Target, the bacterial transcription elongation factor GreA: MSDKPAYLTRDGRARLEAELEELVTKGRKEIAERINAAKELGDISESGEYEDAKNQQAHLEGRIREIKSILARAQIIDEENGDNHEVRIGSRVTVRIDGEDGEETWTIVGSTEAKPSEGKISNESPIGSALLGKRPRQKVTVETPSGTMKLTIVDIQ

Starting design, a 92-residue minibinder: PDYYAILEKMYNEEDNPMIKRQIRIAMRLYSQVMKGDKSKYDLIHKFLKRNRSRSLKLEGSYPVDSPEGQALAELISVIDKIIAELEEKMAQ

In silico complex, binder last:
């Protein structure tokens, strides 16, 4: 655990506090329901969805701990945040995807640095290319060969 | 068509562990469709839709012309056919 202060704007802190409340209440409830639904299939060999739900639970609990740590170390910096900040290569972008619970975070990188398993997505991928140049709170439609996704940019770092 | 055999071939040929996982989930779900237990069809349908959604998100994170993007597009095509088959059975 780091003893370093976490420097936040007031908007940044408010956003983390809102995320924490959503994860602790809605997030935990929904993942518990997913785990129970997966158990109703009644066959351990069919537990692929169960394993996915348990993995999602671990990620949810990890994010909760991370946010609590950040908030416990938070120091508010008094600056005007640039809400018109644009997504570019190197940006760490948090989005909400229509039809999914919770938020996703990706770092937009060049194609040679892409590693989607670590959240580093190529600027040439459908998601990466659709996010470039977009601003916070902007709604974005991502088209892939298999369909479309609609997402909203929550935060750019 | 024998979607289980198609998925099994895709699984055996796939090296990306994230994609292999989605193929494996689709195989498990289709094996449940093949069992024919109608009391489980609503849950299987819900999980197939989630499997599709997760595969679509993963497809969007790879370049379209990449081997990973193409494999995921193929997987989603098979998942869509499985969903259609299950929906037809649910209507009967």
């Amino acid at each position: 655990m780091s003893d370093k202060p976490a420097y936040l704007t007031r908007d940044g802190r408010a956003r983390l506090e809102a995320e924490l409340e959503e994860l602790v209440t809605k997030g935990r409830k929904e993942i518990a329901e997913r785990i129970n639904a997966a158990k109703e299939l009644g066959d351990i060999s069919e537990s692929g969805e169960y394993e996915d739900a348990k993995n999602q639970q671990a990620h949810l609990e990890g994010r909760i701990r991370e946010i609590k740590s950040i908030l416990a170390r938070a120091q508010i910096i008094d600056e005007e945040n640039g809400d018109n900040h644009e997504v570019r290569i190197g940006s760490r972008v948090t989005v909400r995807i229509d039809g999914e619970d919770g938020e996703e975070t990706w770092t937009i990188v060049g194609s040679t640095e892409a590693k989607p398993s670590e959240g580093k997505i190529s600027n040439e991928s459908p998601i990466g290319s659709a996010l470039l140049g977009k601003r916070p709170r902007q709604k974005v439609t991502v088209e892939t060969p298999s369909g479309t996704m609609k997402l909203t940019i929550v935060d750019i770092q | 068509p024998d979607y289980y055999a198609i998925l099994e071939k895709m699984y055996n040929e796939e090296d990306n562990p994230m994609i292999k996982r989605q193929i494996r989930i689709a195989m498990r779900l289709y094996s449940q469709v093949m069992k024919g237990d109608k009391s489980k069809y609503d849950l299987i349908h819900k999980f197939l839709k989630r499997n599709r959604s997760r595969s679509l998100k993963l497809e969007g994170s790879y370049p379209v012309d990449s081997p990973e993007g193409q494999a995921l597009a193929e997987l989603i095509s098979v998942i869509d056919k499985i969903i259609a088959e299950l929906e037809e059975k649910m209507a009967q």

The site on GreA took in a helical face from Arg34 to Asp52, a strand surface around Ile97 and Trp106, and the neighbouring stretches from Pro116 to Ile127 and Thr144 to Met149. The binder met it mainly with helix 3 and the loop after it. All structures and outcomes here were computed rather than measured, so real binding may differ.

After Q32Y/E59F, the binder showed a large loss in predicted affinity relative to the starting design. Its Gln32, in helix 2, had only grazed target Asp43, while Glu59, in helix 3, had hydrogen-bonded to target Thr144 and Ser146 and rested against Thr144. The mutant could not be placed reliably on GreA. Phenylalanine cannot make those hydrogen bonds, a plausible cause, although the two mutations were not separated.

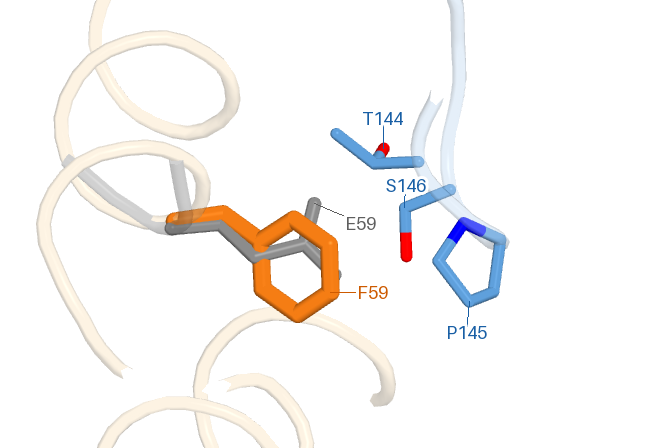
E59F beside target Thr144, Pro145 and Ser146, with the old side chain gray, the new one orange and target residues blue. These views use one predicted model apiece and draw its polar contacts as dashes; some don't hold up in repeat predictions, and the text doesn't count them.

What R50W did, basically, was leave predicted binding about as it was. Binder Arg50, in helix 3, had formed a salt bridge with target Glu49 but lay against the like-charged Arg34. Tryptophan packed against both, so the lost attraction and the relieved repulsion may have cancelled. Binder Arg21 also gained a salt bridge to target Glu51, and binder Ser61 met target Ile121, but the mutation was not kept.

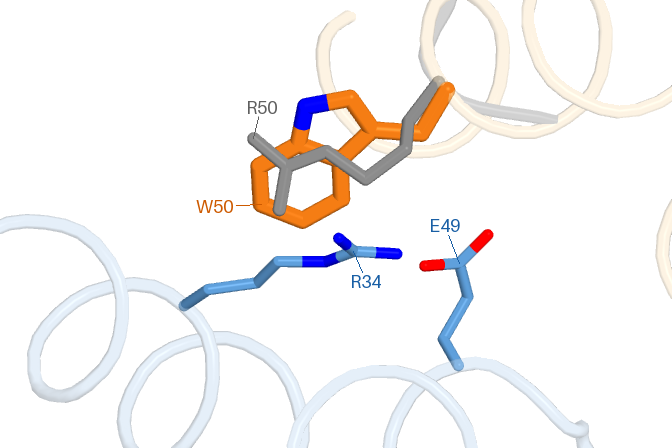
R50W beside target Arg34 and Glu49.

One would expect the E59K mutant to bind far more weakly than the running best, still the starting design. No dependable pose emerged. Glutamate can accept hydrogen bonds from the hydroxyls of target Thr144 and Ser146, whereas the lysine side chain only donates them and reverses the charge, which probably suited this spot poorly.

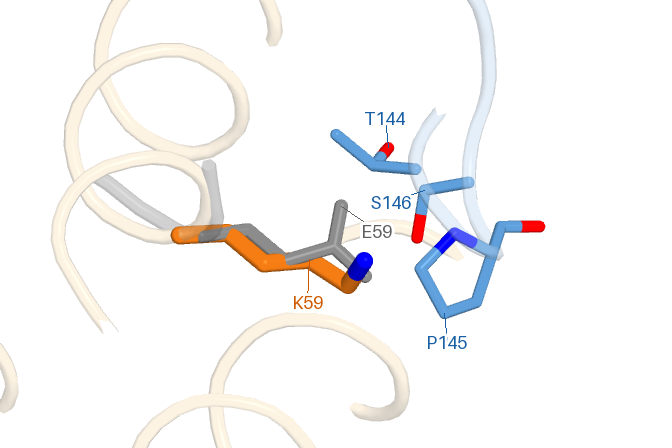
E59K laid onto the earlier design's pose, with target Thr144, Pro145 and Ser146.

After E59L, predicted affinity fell far below that of the running best, and the binder's placement was uncertain. Leucine offers roughly the bulk of glutamate without its polar tip, which suggested that covering target Thr144 was not enough without the hydrogen bonds.

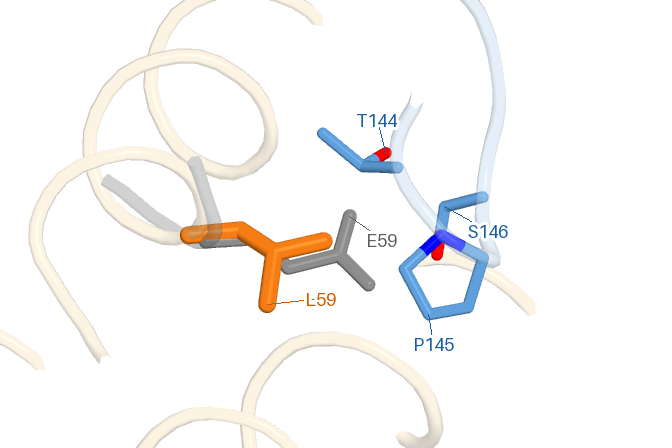
E59L superposed on the earlier design's pose, near target Thr144, Pro145 and Ser146.

What V64P did was reduce predicted binding. Binder Val64, in the loop after helix 3, had nestled against target Pro126 and Pro145. The mutant gave no trustworthy pose, but proline restricts the backbone and may have bent the loop away from this nonpolar patch.

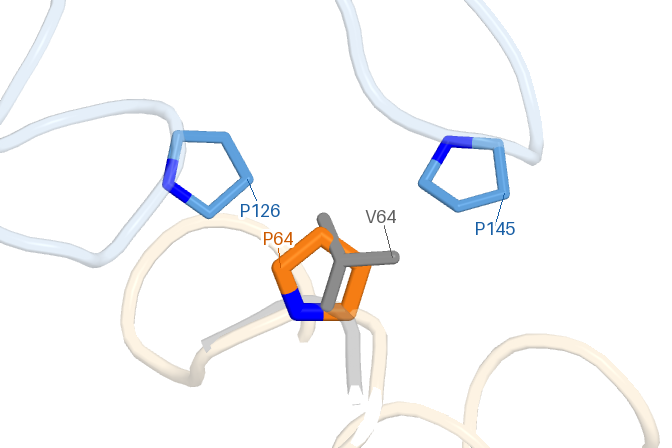
V64P laid onto the earlier design's pose, with target Pro126 and Pro145.

The R52L mutant was expected to bind much more weakly than the running best. Binder Arg52, in helix 3, had hydrogen-bonded to the backbone of target Ser146. A leucine side chain has no donor for that bond, which may be why no convincing complex was found.

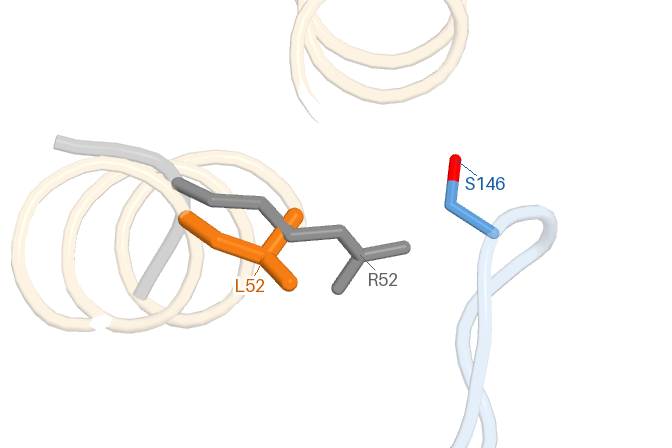
R52L beside target Ser146.

After P63I, the binder showed a large gain in predicted affinity, and this mutant became the running best. Pro63, in the binder's loop, had just brushed target Ser125, whereas isoleucine packed against target Ser122 and Glu124. The branched side chain probably covered surface that the proline ring could not reach, and a freer backbone may also have helped.

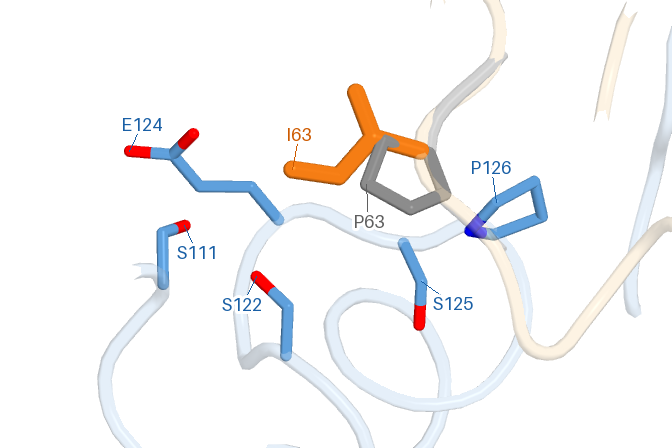
P63I among target Ser111, Ser122, Glu124, Ser125 and Pro126.

In effect, K40W/F47M left modelled binding where it was, and the pair was not kept. In binder helix 3, Lys40 had hydrogen-bonded to the backbone of target Glu40 and leaned on Leu41, while binder Phe47 had lain against target Ala37, Ala38, Leu41 and Glu49. Neither replacement held a consistent contact. Binder Glu59 gained a hydrogen bond to the backbone of target Ser146, but the contacts did not really explain why the losses cost so little.

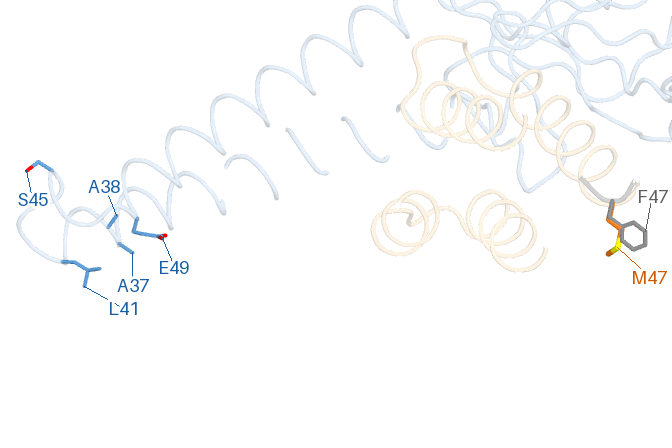
F47M with target Ala37, Ala38, Leu41, Ser45 and Glu49.

One would expect the R54K mutant to bind about as tightly as the running best. In that design, Arg54 of binder helix 3 sat near the like-charged target Arg34, without the salt bridges to target Glu49 and Asp52 seen at the start. Lysine kept the charge and only skimmed target Glu100, so little seemed to be lost or gained. Arginine stayed.

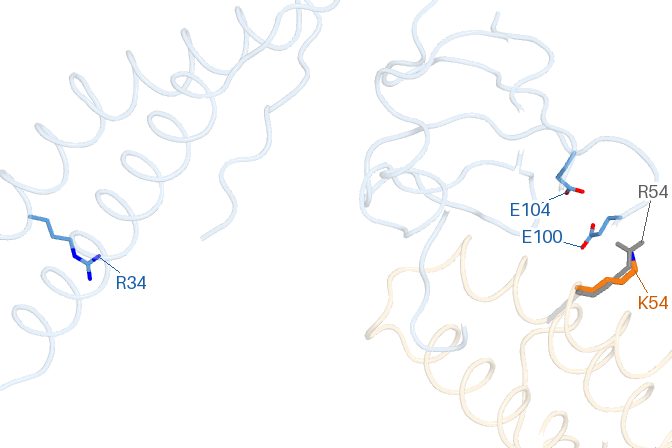
R54K with target Arg34, Glu100 and Glu104.

K40Y brought a large loss in predicted affinity, with no reliable pose. Tyrosine may have failed to replace the hold of binder Lys40 on target Glu40 and Leu41. Yet tryptophan had been tolerated there alongside F47M, so neither the loss of lysine nor aromatic bulk alone explained the result.

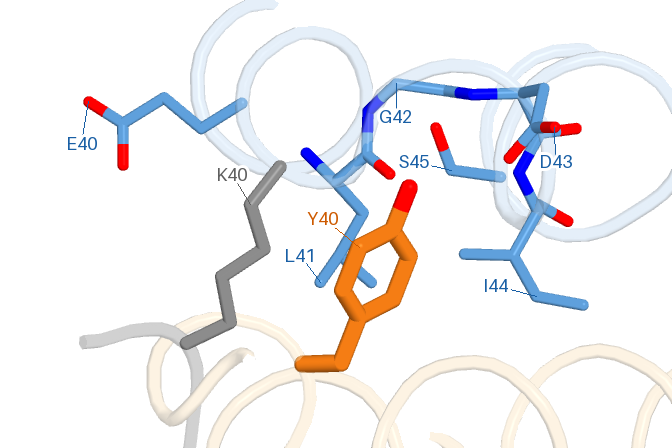
K40Y laid onto the earlier design's pose, with target residues Glu40 to Ser45.

What R28T/E59K did was sharply reduce predicted binding, leaving the arrangement of the complex in doubt. Binder Arg28, in helix 2, had made only glancing contact with target Ser47 and Gly48, whereas binder Glu59 had still held target Thr144 and Ser146. E59K alone had been very damaging in the starting design and could account for this loss. The effect of R28T remained unknown.

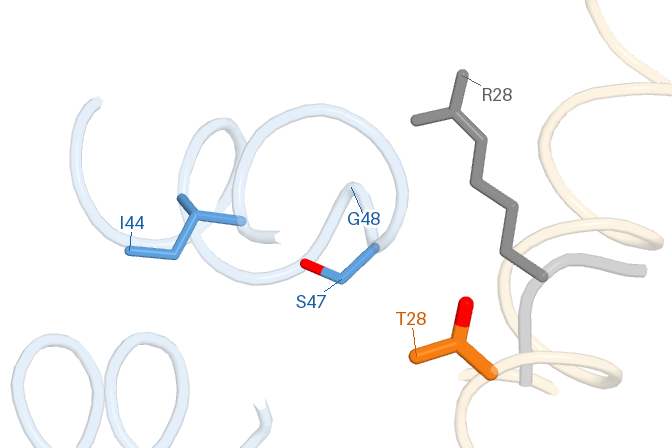
R28T near target Ile44, Ser47 and Gly48.

The F47Y/S61T mutant was expected to bind more tightly than the running best, and both helix 3 mutations were carried forward with P63I. Binder Ser61 had lightly touched target Pro116, Ile121, Ser125 and Ile127. Threonine, with its extra methyl group, settled against target Trp106, Pro116 and Ile121. Binder Tyr47 made no consistent contact in this model, giving up the packing of phenylalanine on the target's helical face. Better filling at position 61 was a plausible reason for the gain, but neither mutation was tested alone.

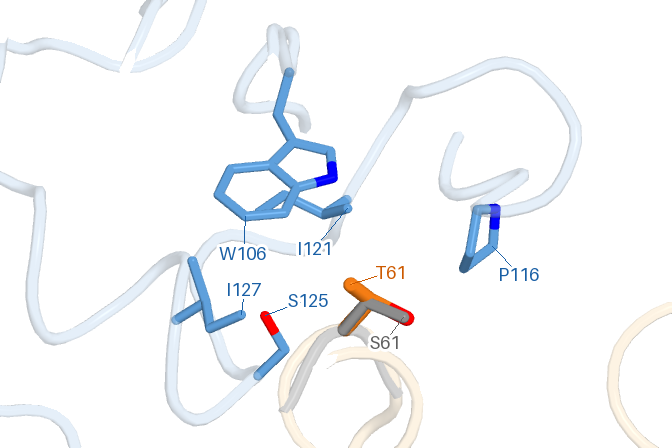
S61T among target Trp106, Pro116, Ile121, Ser125 and Ile127.

After E59V/I76S, the binder showed a steep loss in predicted affinity. Its Val59 lay against target Thr144 and Ser146 but made neither of the glutamate's hydrogen bonds. In binder helix 4, Ser76 scarcely reached target Ser146, where isoleucine had packed. Binder Ser53 also lost its hydrogen bond to target Glu100, while binder Arg54 gained a salt bridge to target Glu49. The result fitted the other replacements of Glu59, though the smaller side chain at 76 may have contributed.

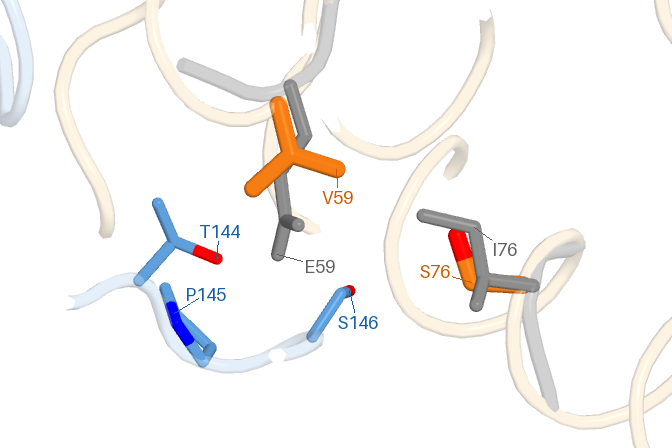
E59V/I76S with target Thr144, Pro145 and Ser146, the old binder laid onto the new pose.

The effect of V64Y was to reduce modelled binding. In the binder's loop, tyrosine kept the packing of valine against target Pro126 and Pro145 and added a hydrogen bond to the backbone of target Glu143. Binder Arg24 gained a salt bridge to target Glu46, and binder Glu59 gained packing against target Pro145 and a hydrogen bond to the Ser146 backbone. These added contacts did not explain the loss. Valine may simply have fitted with less strain.

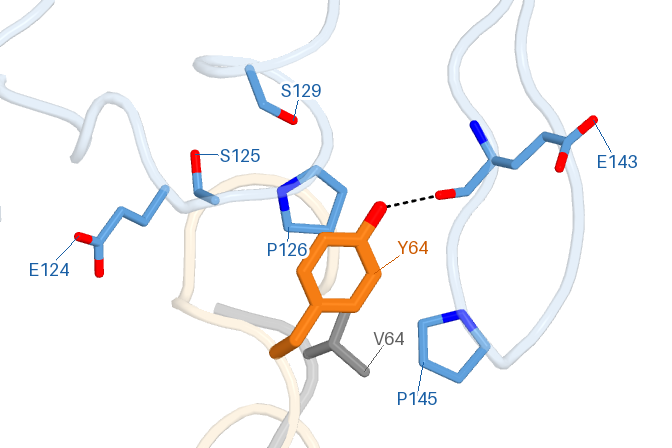
V64Y near target Pro126, Glu143, Pro145 and their neighbours.

One would expect the K57I mutant to bind more tightly than the running best, which it replaced. Lys57, in binder helix 3, had lain across target Ile97, Glu104 and Trp106 and formed salt bridges with Glu100 and Glu104. Isoleucine packed against target Ile97, Glu100 and Trp106, while binder Arg54 took over both salt bridges. The partly nonpolar strand surface thus seemed to get a better-matched partner without the nearby acids going unpaired.

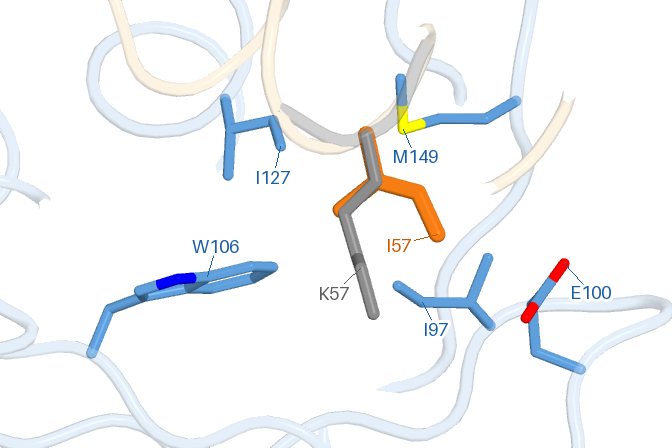
K57I with target Ile97, Glu100, Trp106, Ile127 and Met149, the old binder laid onto the new pose.

The best design overall carried F47Y/K57I/S61T/P63I and was predicted to bind far more tightly than the start, with a confidently modelled interface. In this complex, binder Tyr47 did engage the target, lying against Ala37, Leu41 and Glu49 and hydrogen-bonding to the backbone of Ala38.

Final design: PDYYAILEKMYNEEDNPMIKRQIRIAMRLYSQVMKGDKSKYDLIHKYLKRNRSRSLILEGTYIVDSPEGQALAELISVIDKIIAELEEKMAQ

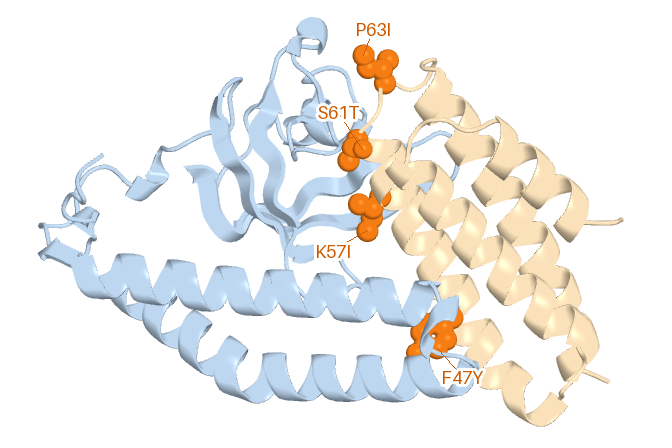
The whole final complex, with the target pale blue, the binder pale orange and the side chains that differ from the start as orange spheres.

The predictions favored a binder that combined polar anchors with compact, branched side chains. The anchors were Glu59, bonded to target Thr144 and Ser146, and Arg52, bonded to the Ser146 backbone. The backbone of binder Gly60, never varied, also bonded to target Ser125 and Ile127. The favored packing came from isoleucine at 57 against target Ile97 and Trp106, isoleucine at 63 against target Ser122 and Glu124, and valine at 64 against target Pro126 and Pro145. Threonine at 61 and tyrosine at 47 were favored as a pair.

Binder position 50 tolerated tryptophan and position 54 tolerated lysine, although Arg54 later paired with target Glu100 and Glu104. The predictions argued against a nonpolar or positive residue at 59, leucine at 52, proline or tyrosine at 64, and tyrosine at 40.